Antibody substitutions at a Pseudomonas hydrolase surface

A lysine on a short loop between two strands is the landmark of this site, which also takes in strand leucines and a polar stretch of helix. The target is a putative hydrolase or acyltransferase of the alpha/beta superfamily from Pseudomonas, possibly just one domain of it. All structures and binding outcomes here are computed predictions, with no measurements behind them.

Target: MTTLKLAIKDFELNVSIRGQGSPLLLINGLGGLIRTFDPLREELADYRTTTLDVLGVGKSQMPRWPMRLPGHANLIAEMLKQLGINQVDVFGVSWGGALAQEFALRYPRMVRRLILAATSSGPAMLVKPADILDFCQKQQRKTAQA

Starting antibody Fv: VH: EVQLQESGPSLVKPSQTLSLTCSVTGDSISSQHWSWIRKFPGNKLEYMGYILSEEVTIYHPSLKSRISITRDTSKNQHYLQLSSVTTEDTATYYCANNNGYYWGEGTLVTVSA VL: DIVLTQSPATLSVTPGDSVSLSCRASQSIIDNLHWYQQKSHESPRLLIKYASTLFSGIPSRFSGSGSGTDFTLSINSVETEDFGMYFCQQTDQAVRTFGGGTKLEIK

The two are predicted to dock like this:
């Protein structure tokens, strides 16, 4: 597992990379930290997972002005480019799902597949690690057959 | 004051491995990210690659089979290795941080039989 | 790879002239374009970051403009210390590239 600080223009982001294999971006809901994904990442060891503390969260820089979803999406794109990741599967939870959608809209060529988890009904909508792994494996088989 | 200095041989024979060291003073190498750049005769610059961590290195595609960039945080140094050199690898080699704020003085390496 | 094409290859001027140097990218790089100066026997020196932001300690006669694919470095009233090579560099992709350079020389 590698954690590093990336300088992107005027901002500094705390970023984590873990595992080997197909690239997968994990985007937290509001207030989520890198470590929030630790249980999920343990079940995704066959994937190279990337996650971050978004601006204003955790060990990432606090911005002078509120940043909207398009701004966050642009920083994610720059982060992935610096990491040498040209295309990635994206998983987003709650607010992170909204950011994942904004990112996919703005950078469609960087997004291979989009996985969204909602918290609309509380704990009953929790996403289990096995469900994400199964989704990623099914998508990889579909891509290989095409 | 952050300072960078390249060191290594000035002459390397074809087919050998070119090995260079960048020594950093005035800051820890773990606080920044590090690059190697070379300038060919005729003033052409090539960005060879950079290291973000031991697990994340980025290399120019034309060099990817022959290049290695590594670091040693205990010595505050980072390194370039370029294998199977030819006379076309004759250049001045620079180390720098990734945003280009700090550069070494550069070291000329000649590849000749 | 993103190709950066600089023009002209050589620009001959008299001190006091104002000049513009061009850098064109083979695809949009937004504003991820940086300008460097390199004089004989010196290391490259960053002048402009992100197309238009003047780097700390660089004289205000230097300025940058452009976005997307077309970028310009301008020098207002060239001084004798400004002669040398000028390179653009992109950081829009992990594989970073330089332009071929423009030589600014005395007429």
């Amino acid at each position: 597992m590698t954690t590093l600080k990336l300088a992107i223009k005027d901002f500094e982001l705390n970023v984590s990379i873990r595992g080997q294999g197909s690239p997968l971006l994990l985007i937290n809901g509001l207030g989520g930290l890198i470590r929030t994904f630790d249980p999920l990442r343990e079940e995704l060891a066959d994937y190279r997972t990337t996650t971050l503390d978004v601006l204003g969260v955790g060990k990432s820089q606090m911005p002078r002005w509120p940043m909207r979803l398009p701004g966050h999406a642009n920083l994610i794109a720059e982060m992935l480019k610096q990491l040498g990741i040209n295309q990635v599967d994206v998983f987003g939870v709650s607010w992170g799902g909204a950011l994942a959608q904004e990112f996919a809209l703005r950078y469609p060529r960087m997004v291979r597949r989009l996985i969204l988890a909602a918290t609309s009904s509380g704990p009953a909508m929790l996403v289990k690690p096995a469900d994400i792994l199964d989704f990623c494996q099914k998508q990889q088989r579909k891509t290989a057959q095409a | 004051e952050v300072q960078l200095q390249e060191s290594g041989p000035s002459l390397v024979k074809p087919s050998q491995t070119l090995s260079l060291t960048c020594s950093v003073t005035g800051d820890s190498i773990s606080s920044q990210h590090w690059s190697w750049i070379r300038k060919f005769p005729g003033n052409k610059l090539e960005y060879m690659g950079y290291i973000l961590s031991e697990e994340v290195t980025i290399y120019h595609p034309s060099l990817k089979s022959r290049i290695s960039i590594t670091r040693d945080t205990s010595k505050n140094q980072h390194y370039l290795q370029l294998s199977s050199v030819t006379t076309e690898d004759t250049a001045t080699y620079y180390c720098a941080n990734n945003n280009g704020y700090y550069w070494g003085e550069g070291t000329l390496v000649t590849v000749s039989a | 790879d993103i190709v950066l094409t600089q023009s002209p290859a050589t620009l001959s001027v008299t001190p006091g002239d104002s000049v513009s140097l061009s850098c064109r990218a083979s695809q949009s790089i937004i504003d991820n374009l940086h300008w460097y100066q390199q004089k004989s026997h010196e290391s490259p020196r960053l002048l402009i970051k992100y197309a238009s932001t003047l780097f700390s300690g660089i004289p205000s006669r230097f300025s940058g403009s452009g976005s997307g694919t077309d970028f310009t470095l301008s020098i207002n009233s060239v001084e004798t210390e400004d002669f040398g090579m000028y390179f653009c560099q992109q950081t829009d992709q992990a594989v970073r590239t330089f332009g071929g350079g423009t030589k600014l020389e005395i007429k």

Numbering runs sequentially along each chain, rather than by an antibody scheme. HC and LC mark the antibody's heavy and light chains, and unprefixed residues belong to the target. The landmark lysine is K9. Each variant is built on the working design, the best so far, and compared with it.

1. The first variant combines HC V56P, LC D31E and LC A94S. HC V56 in CDR-H2 grazes I17, R48 and L83, LC D31 in CDR-L1 forms a salt bridge with K9, and LC A94 in CDR-L3 makes a backbone-to-backbone hydrogen bond with K81. The set is expected to weaken binding greatly and is discarded. No reliable pose emerges. Proline may distort its loop, or the longer glutamate may fit K9 poorly, but the effects cannot be separated.

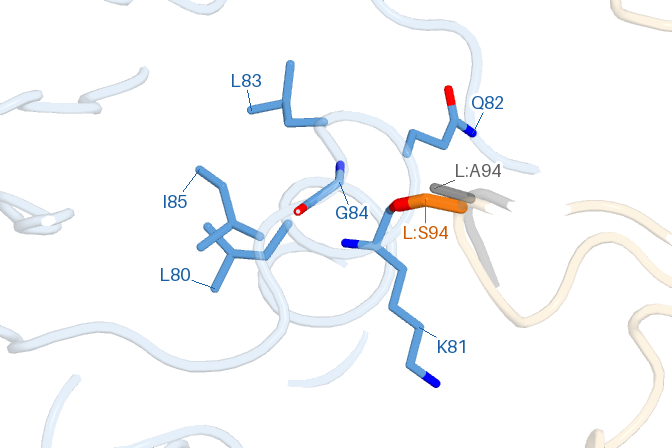
LC A94S overlaid on the earlier pose near K81 and Q82, with the old side chain gray, the new one orange and target residues blue. Each close-up shows one of several predicted models, with close polar atoms joined by dashes; a bond that most other predictions lack is treated as absent in the text.

2. LC D92Y replaces a CDR-L3 aspartate that pairs with K81 on the helix while lying close to the like-charged E78. The variant behaves in the model as a severely compromised binder and is dropped. Its placement is uncertain. Tyrosine removes the charge and adds bulk, so the salt bridge may be worth more than the repulsion costs.

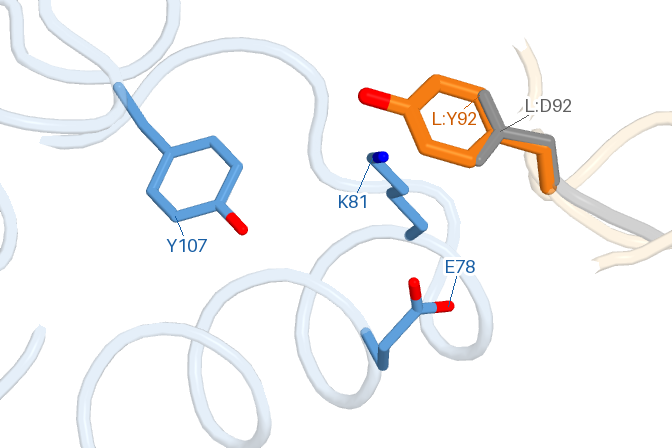
LC D92Y overlaid on the earlier pose beside E78, K81 and Y107.

3. Next come HC E55V, N98I and N99R. HC E55 hydrogen-bonds to T2 and, through its backbone, to R48, while the CDR-H3 asparagines have no steady contact. Grafting these onto the working design improves its predicted grip, and all are kept. HC V55 rests against T2, and HC I98 and L52 against Q82. HC R99 packs on A7 and hydrogen-bonds to the backbone of K9 and F11. Arginine's reach and hydrogen-bond donors suit exposed backbone, so engaging CDR-H3 plausibly helps, though the credit belongs to the group.

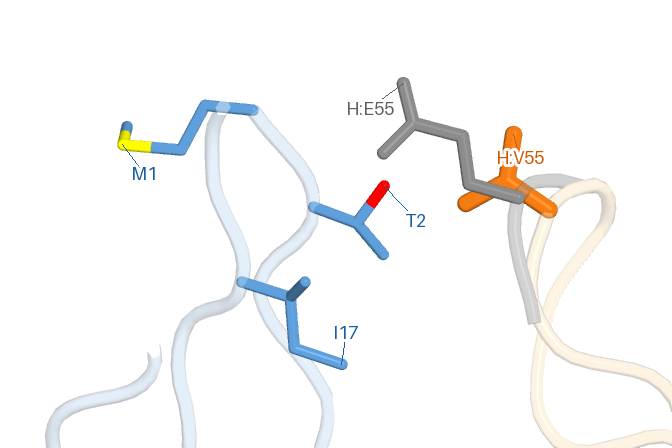
HC E55V with M1, T2 and I17.

4. HC Y50W and L52F enlarge neighbouring CDR-H2 residues. The tyrosine packs on Q82 and hydrogen-bonds to its backbone, and the leucine lies against L6 and Q82. In predicted binding, the advantage goes to the working design by a wide margin. The model cannot place the variant confidently. Larger rings may crowd this patch, and the tyrosine hydroxyl is gone.

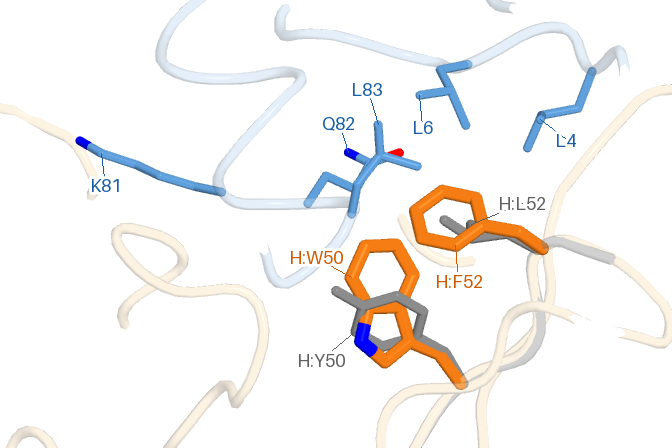
HC Y50W and L52F overlaid on the earlier pose near L4, L6, Q82 and L83.

5. HC V56I adds a carbon to the valine that only brushes I17, R48 and L83. Predicted binding rises, and the substitution stays. The isoleucine packs on I17, although HC L52 loses its packing on Q82 and HC V55 its packing on T2. The longer hydrophobic side chain probably closes a gap to the strand.

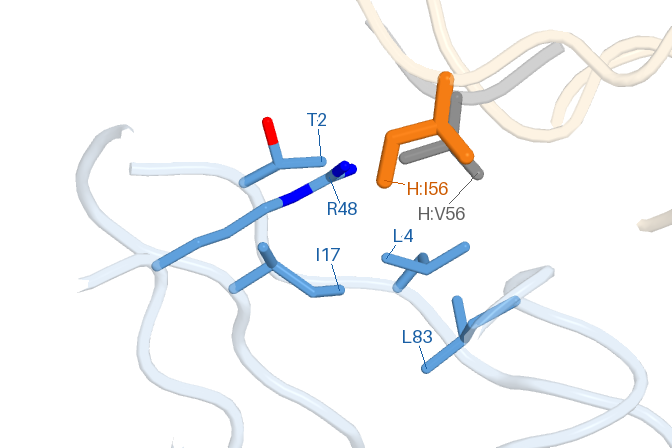
HC V56I with I17, R48 and L83.

6. LC D92Q and Q93D move a negative charge one step along CDR-L3, from the salt-bridge partner of K81 to a position that scarcely reaches it. The pair is expected to weaken binding sharply and is set aside. LC Q92 only skims E78 and K81, and LC D93 skims N86. LC I30 gains packing on Y107, but HC I98 leaves Q82. As with variant 2, losing the salt bridge is a likely cause, and an acid next door does not replace it.

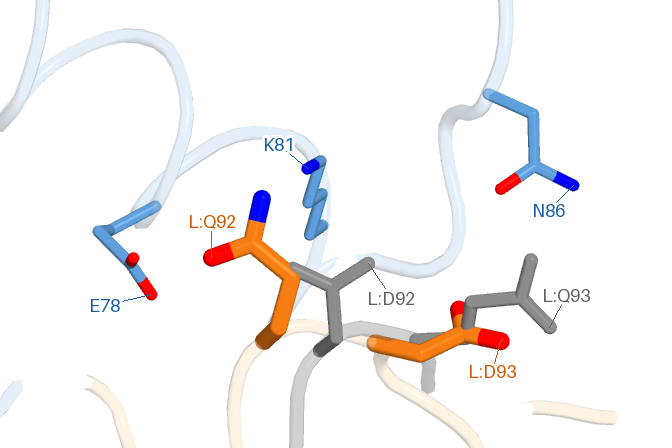
LC D92Q and Q93D with E78, K81 and N86.

7. LC N32D puts a charge on the CDR-L1 residue that hydrogen-bonds to K9 and E78. The variant behaves as a poorer binder in the prediction and is not retained. The aspartate pairs with K81 but sits near E78, from which LC D92 is now clear. The likely cost is the lost hydrogen bonding: an amide can donate to glutamate, whereas a carboxylate repels it.

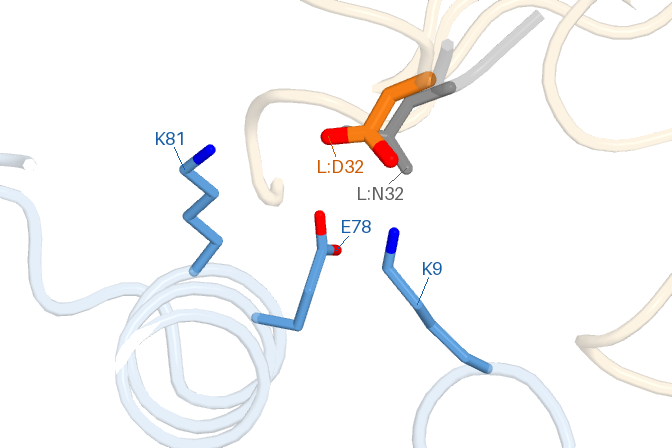
LC N32D with K9, E78 and K81.

8. This variant carries HC S31N, H33Q and E54D with LC I30M. HC H33 in CDR-H1 packs on L6 and hydrogen-bonds to the K5 backbone, LC I30 lightly touches K81 and Y107, and the others lack steady contacts. Adding the set tightens the modelled grip, so it joins the working design. HC Q33 keeps the histidine's contacts and also bonds to the A7 backbone, LC M30 packs on Y107, and HC L52 regains Q82. HC N31 and D54 remain unengaged. Glutamine's amide can both donate and accept along a strand edge, which may explain part of this shared gain.

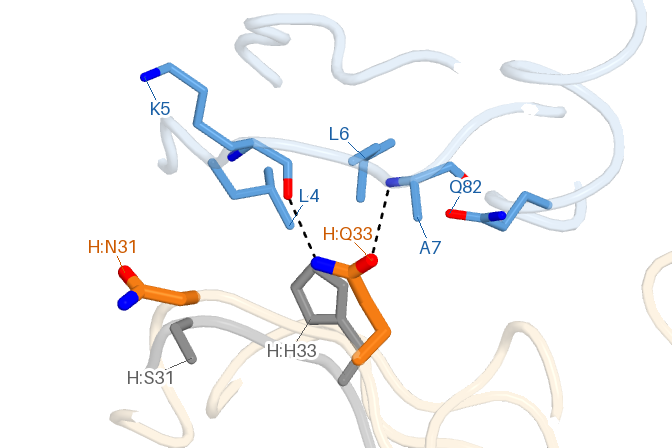
HC H33Q and S31N with K5, L6 and A7.

9. HC Y50N and L52F revisit the tyrosine on Q82 and the leucine now against L6, Q82 and L83. The computed binding comparison favors the working design, which stays. HC F52 keeps the leucine's partners and adds L4, but HC N50 makes no steady contact and HC I98 leaves Q82. New contacts appear from HC I56 to T2, LC Y50 to the K9 backbone and the LC T91 backbone to Q82. These apparently fail to repay the loss of the tyrosine, though phenylalanine is never tested alone.

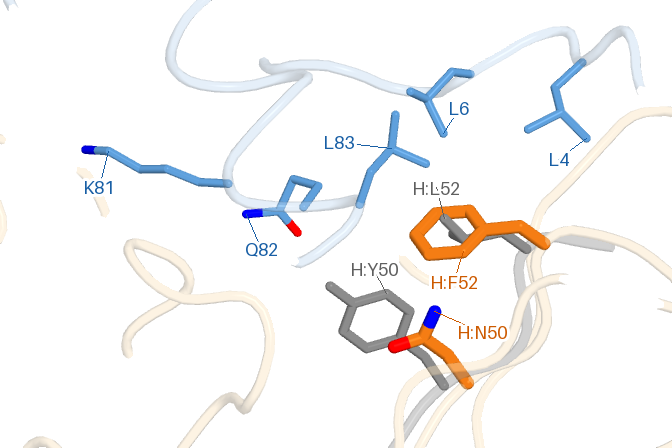
HC Y50N and L52F with L4, L6, Q82 and L83.

10. HC Y50L and I58T accompany LC D31R and Y50K. HC Y50 holds Q82, HC I58 grazes Q82, L83 and G84, and LC D31 and Y50 contribute a salt bridge and packing, respectively, at K9. Predicted binding drops steeply, and the variant is abandoned. No dependable pose results. Positive charges facing K9 probably repel it, and the hydrogen bond to Q82 is sacrificed too.

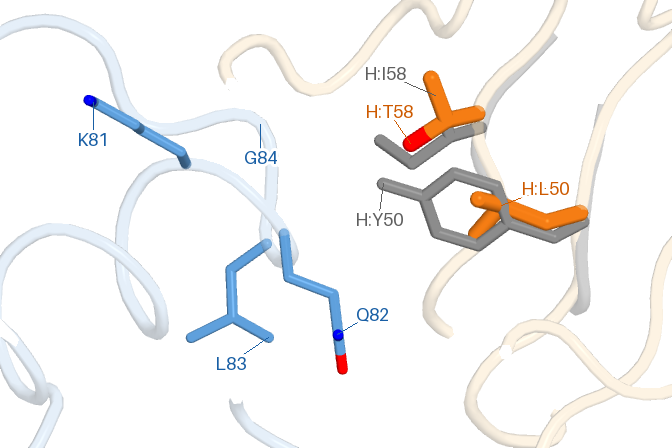
HC Y50L and I58T overlaid on the earlier pose near Q82, L83 and G84.

11. HC Y50D and L52E put acids at the positions covering Q82, L6 and L83. They come with LC N32T, at a residue bonded to E78, and LC Y50F, at one packed on K9. Together they are expected to weaken binding greatly, and none is kept. The pose is unresolved. Burying carboxylates against leucines is a plausible penalty, since they would shed water without gaining a charged partner.

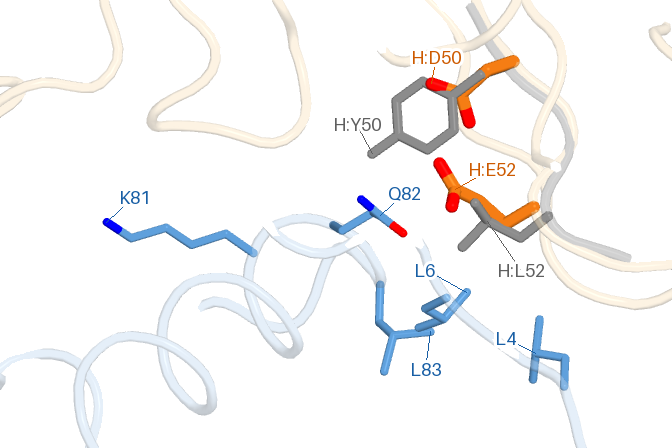
HC Y50D and L52E overlaid on the earlier pose near L6, Q82 and L83.

12. LC I29V in CDR-L1 and V95T in CDR-L3 alter residues with no steady target contact. The variant behaves as an improved binder in the model and becomes the working design. Neither new residue engages the target, so the contacts do not explain the gain.

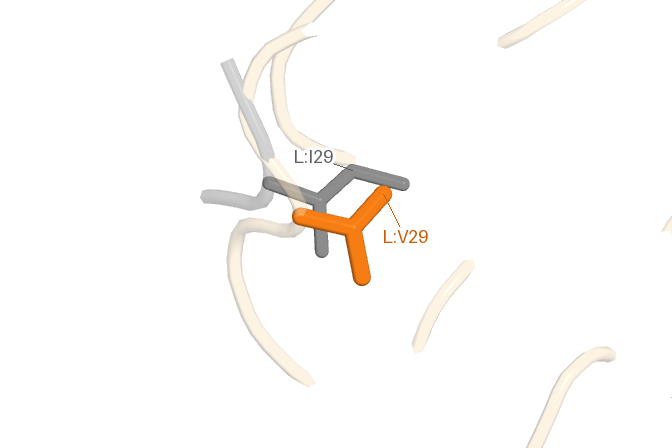
LC I29V, with no target residue close enough to draw.

13. HC N31E, L52R, R99Q and Y101H come together. HC N31 and Y101 brush K5 and D10, respectively, and HC L52 covers L6, Q82 and L83. HC R99 holds A7 and the backbone of K9 and F11, and now also pairs with E12. Grafting on the set greatly loosens the predicted grip, so it is dropped. No pose can be trusted. Charging the hydrophobic contact and removing the arginine are both plausible causes.

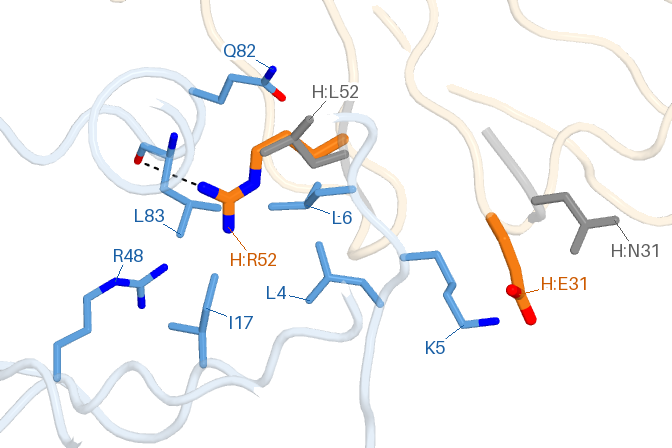
HC L52R and N31E with K5, L6, Q82 and L83.

14. HC Q33I replaces the glutamine on L6 and the backbone of K5 and A7, while HC L52T shortens the leucine on L6, Q82 and L83. The working design holds a large advantage in predicted binding and is retained. The variant finds no convincing placement. Isoleucine's side chain cannot hydrogen-bond to the strand, and threonine probably covers the leucines poorly.

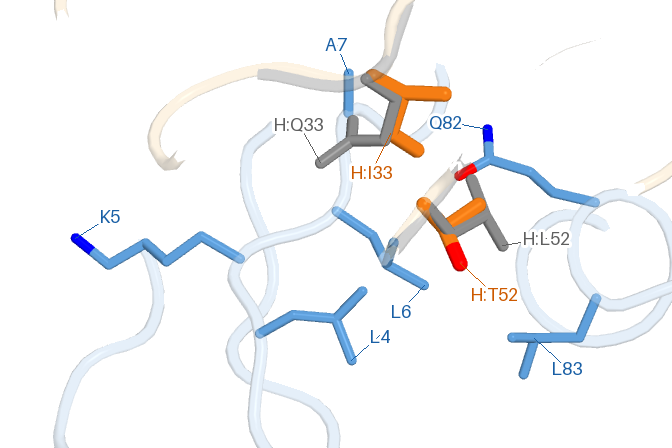
HC Q33I and L52T overlaid on the earlier pose near K5, L6, A7 and L83.

15. LC M30I, N32Y, Y50Q and D92W change, in order, the packing on Y107, the hydrogen bonds to K9 and E78, the packing on K9 and the salt bridge to K81. Computed binding falls sharply, and the set is discarded. LC I30 and Q50 keep the old packing partners. LC Y32 lies on K9 and E78 and bonds to the N74 backbone, while LC W92 spreads over A77, K81, Y107 and M110. HC L52 and I98 both leave Q82. Broad aromatic contact seems a poor exchange for matched polar partners, and the rings may displace the heavy chain.

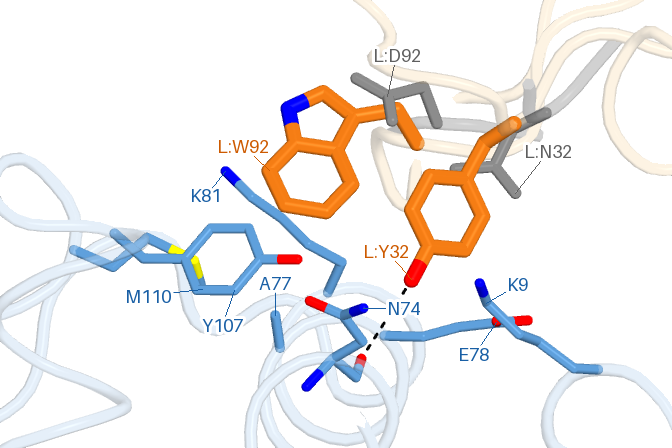
LC N32Y and D92W with K9, N74, E78, K81 and Y107.

Variant 12 is the best overall, with a confidently modelled interface and far better predicted binding than the start. It carries HC S31N, H33Q, E54D, E55V, V56I, N98I and N99R, plus LC I29V, I30M and V95T.

Final design: VH: EVQLQESGPSLVKPSQTLSLTCSVTGDSISNQQWSWIRKFPGNKLEYMGYILSDVITIYHPSLKSRISITRDTSKNQHYLQLSSVTTEDTATYYCANIRGYYWGEGTLVTVSA VL: DIVLTQSPATLSVTPGDSVSLSCRASQSVMDNLHWYQQKSHESPRLLIKYASTLFSGIPSRFSGSGSGTDFTLSINSVETEDFGMYFCQQTDQATRTFGGGTKLEIK

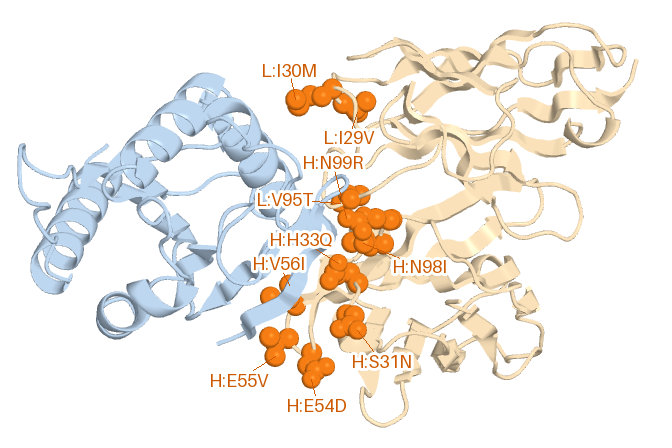
The final complex, with the target pale blue, the antibody pale orange and side chains that differ from the start as orange spheres.

For this target, the predictions favor hydrogen bonds to exposed backbone: HC Q33 to K5 and A7, HC R99 to K9 and F11, and HC Y50 to Q82. Beside these they favor moderate hydrophobic side chains, with HC L52 on L6 and L83, HC I56 on I17, HC I98 on Q82 and LC M30 on Y107. Charged residues are best met by complementary partners: LC D31 and Y50 at K9, LC D92 at K81, HC R99 at E12, framework LC K49 at D10, and the neutral LC N32 between K9 and E78.

The predictions argue against an acid at LC position 32 and against giving up the aspartate at LC position 92. Less directly, because the evidence comes from combined substitutions, they discourage replacing HC Y50, putting charge on the leucine patch and pointing positive side chains at K9.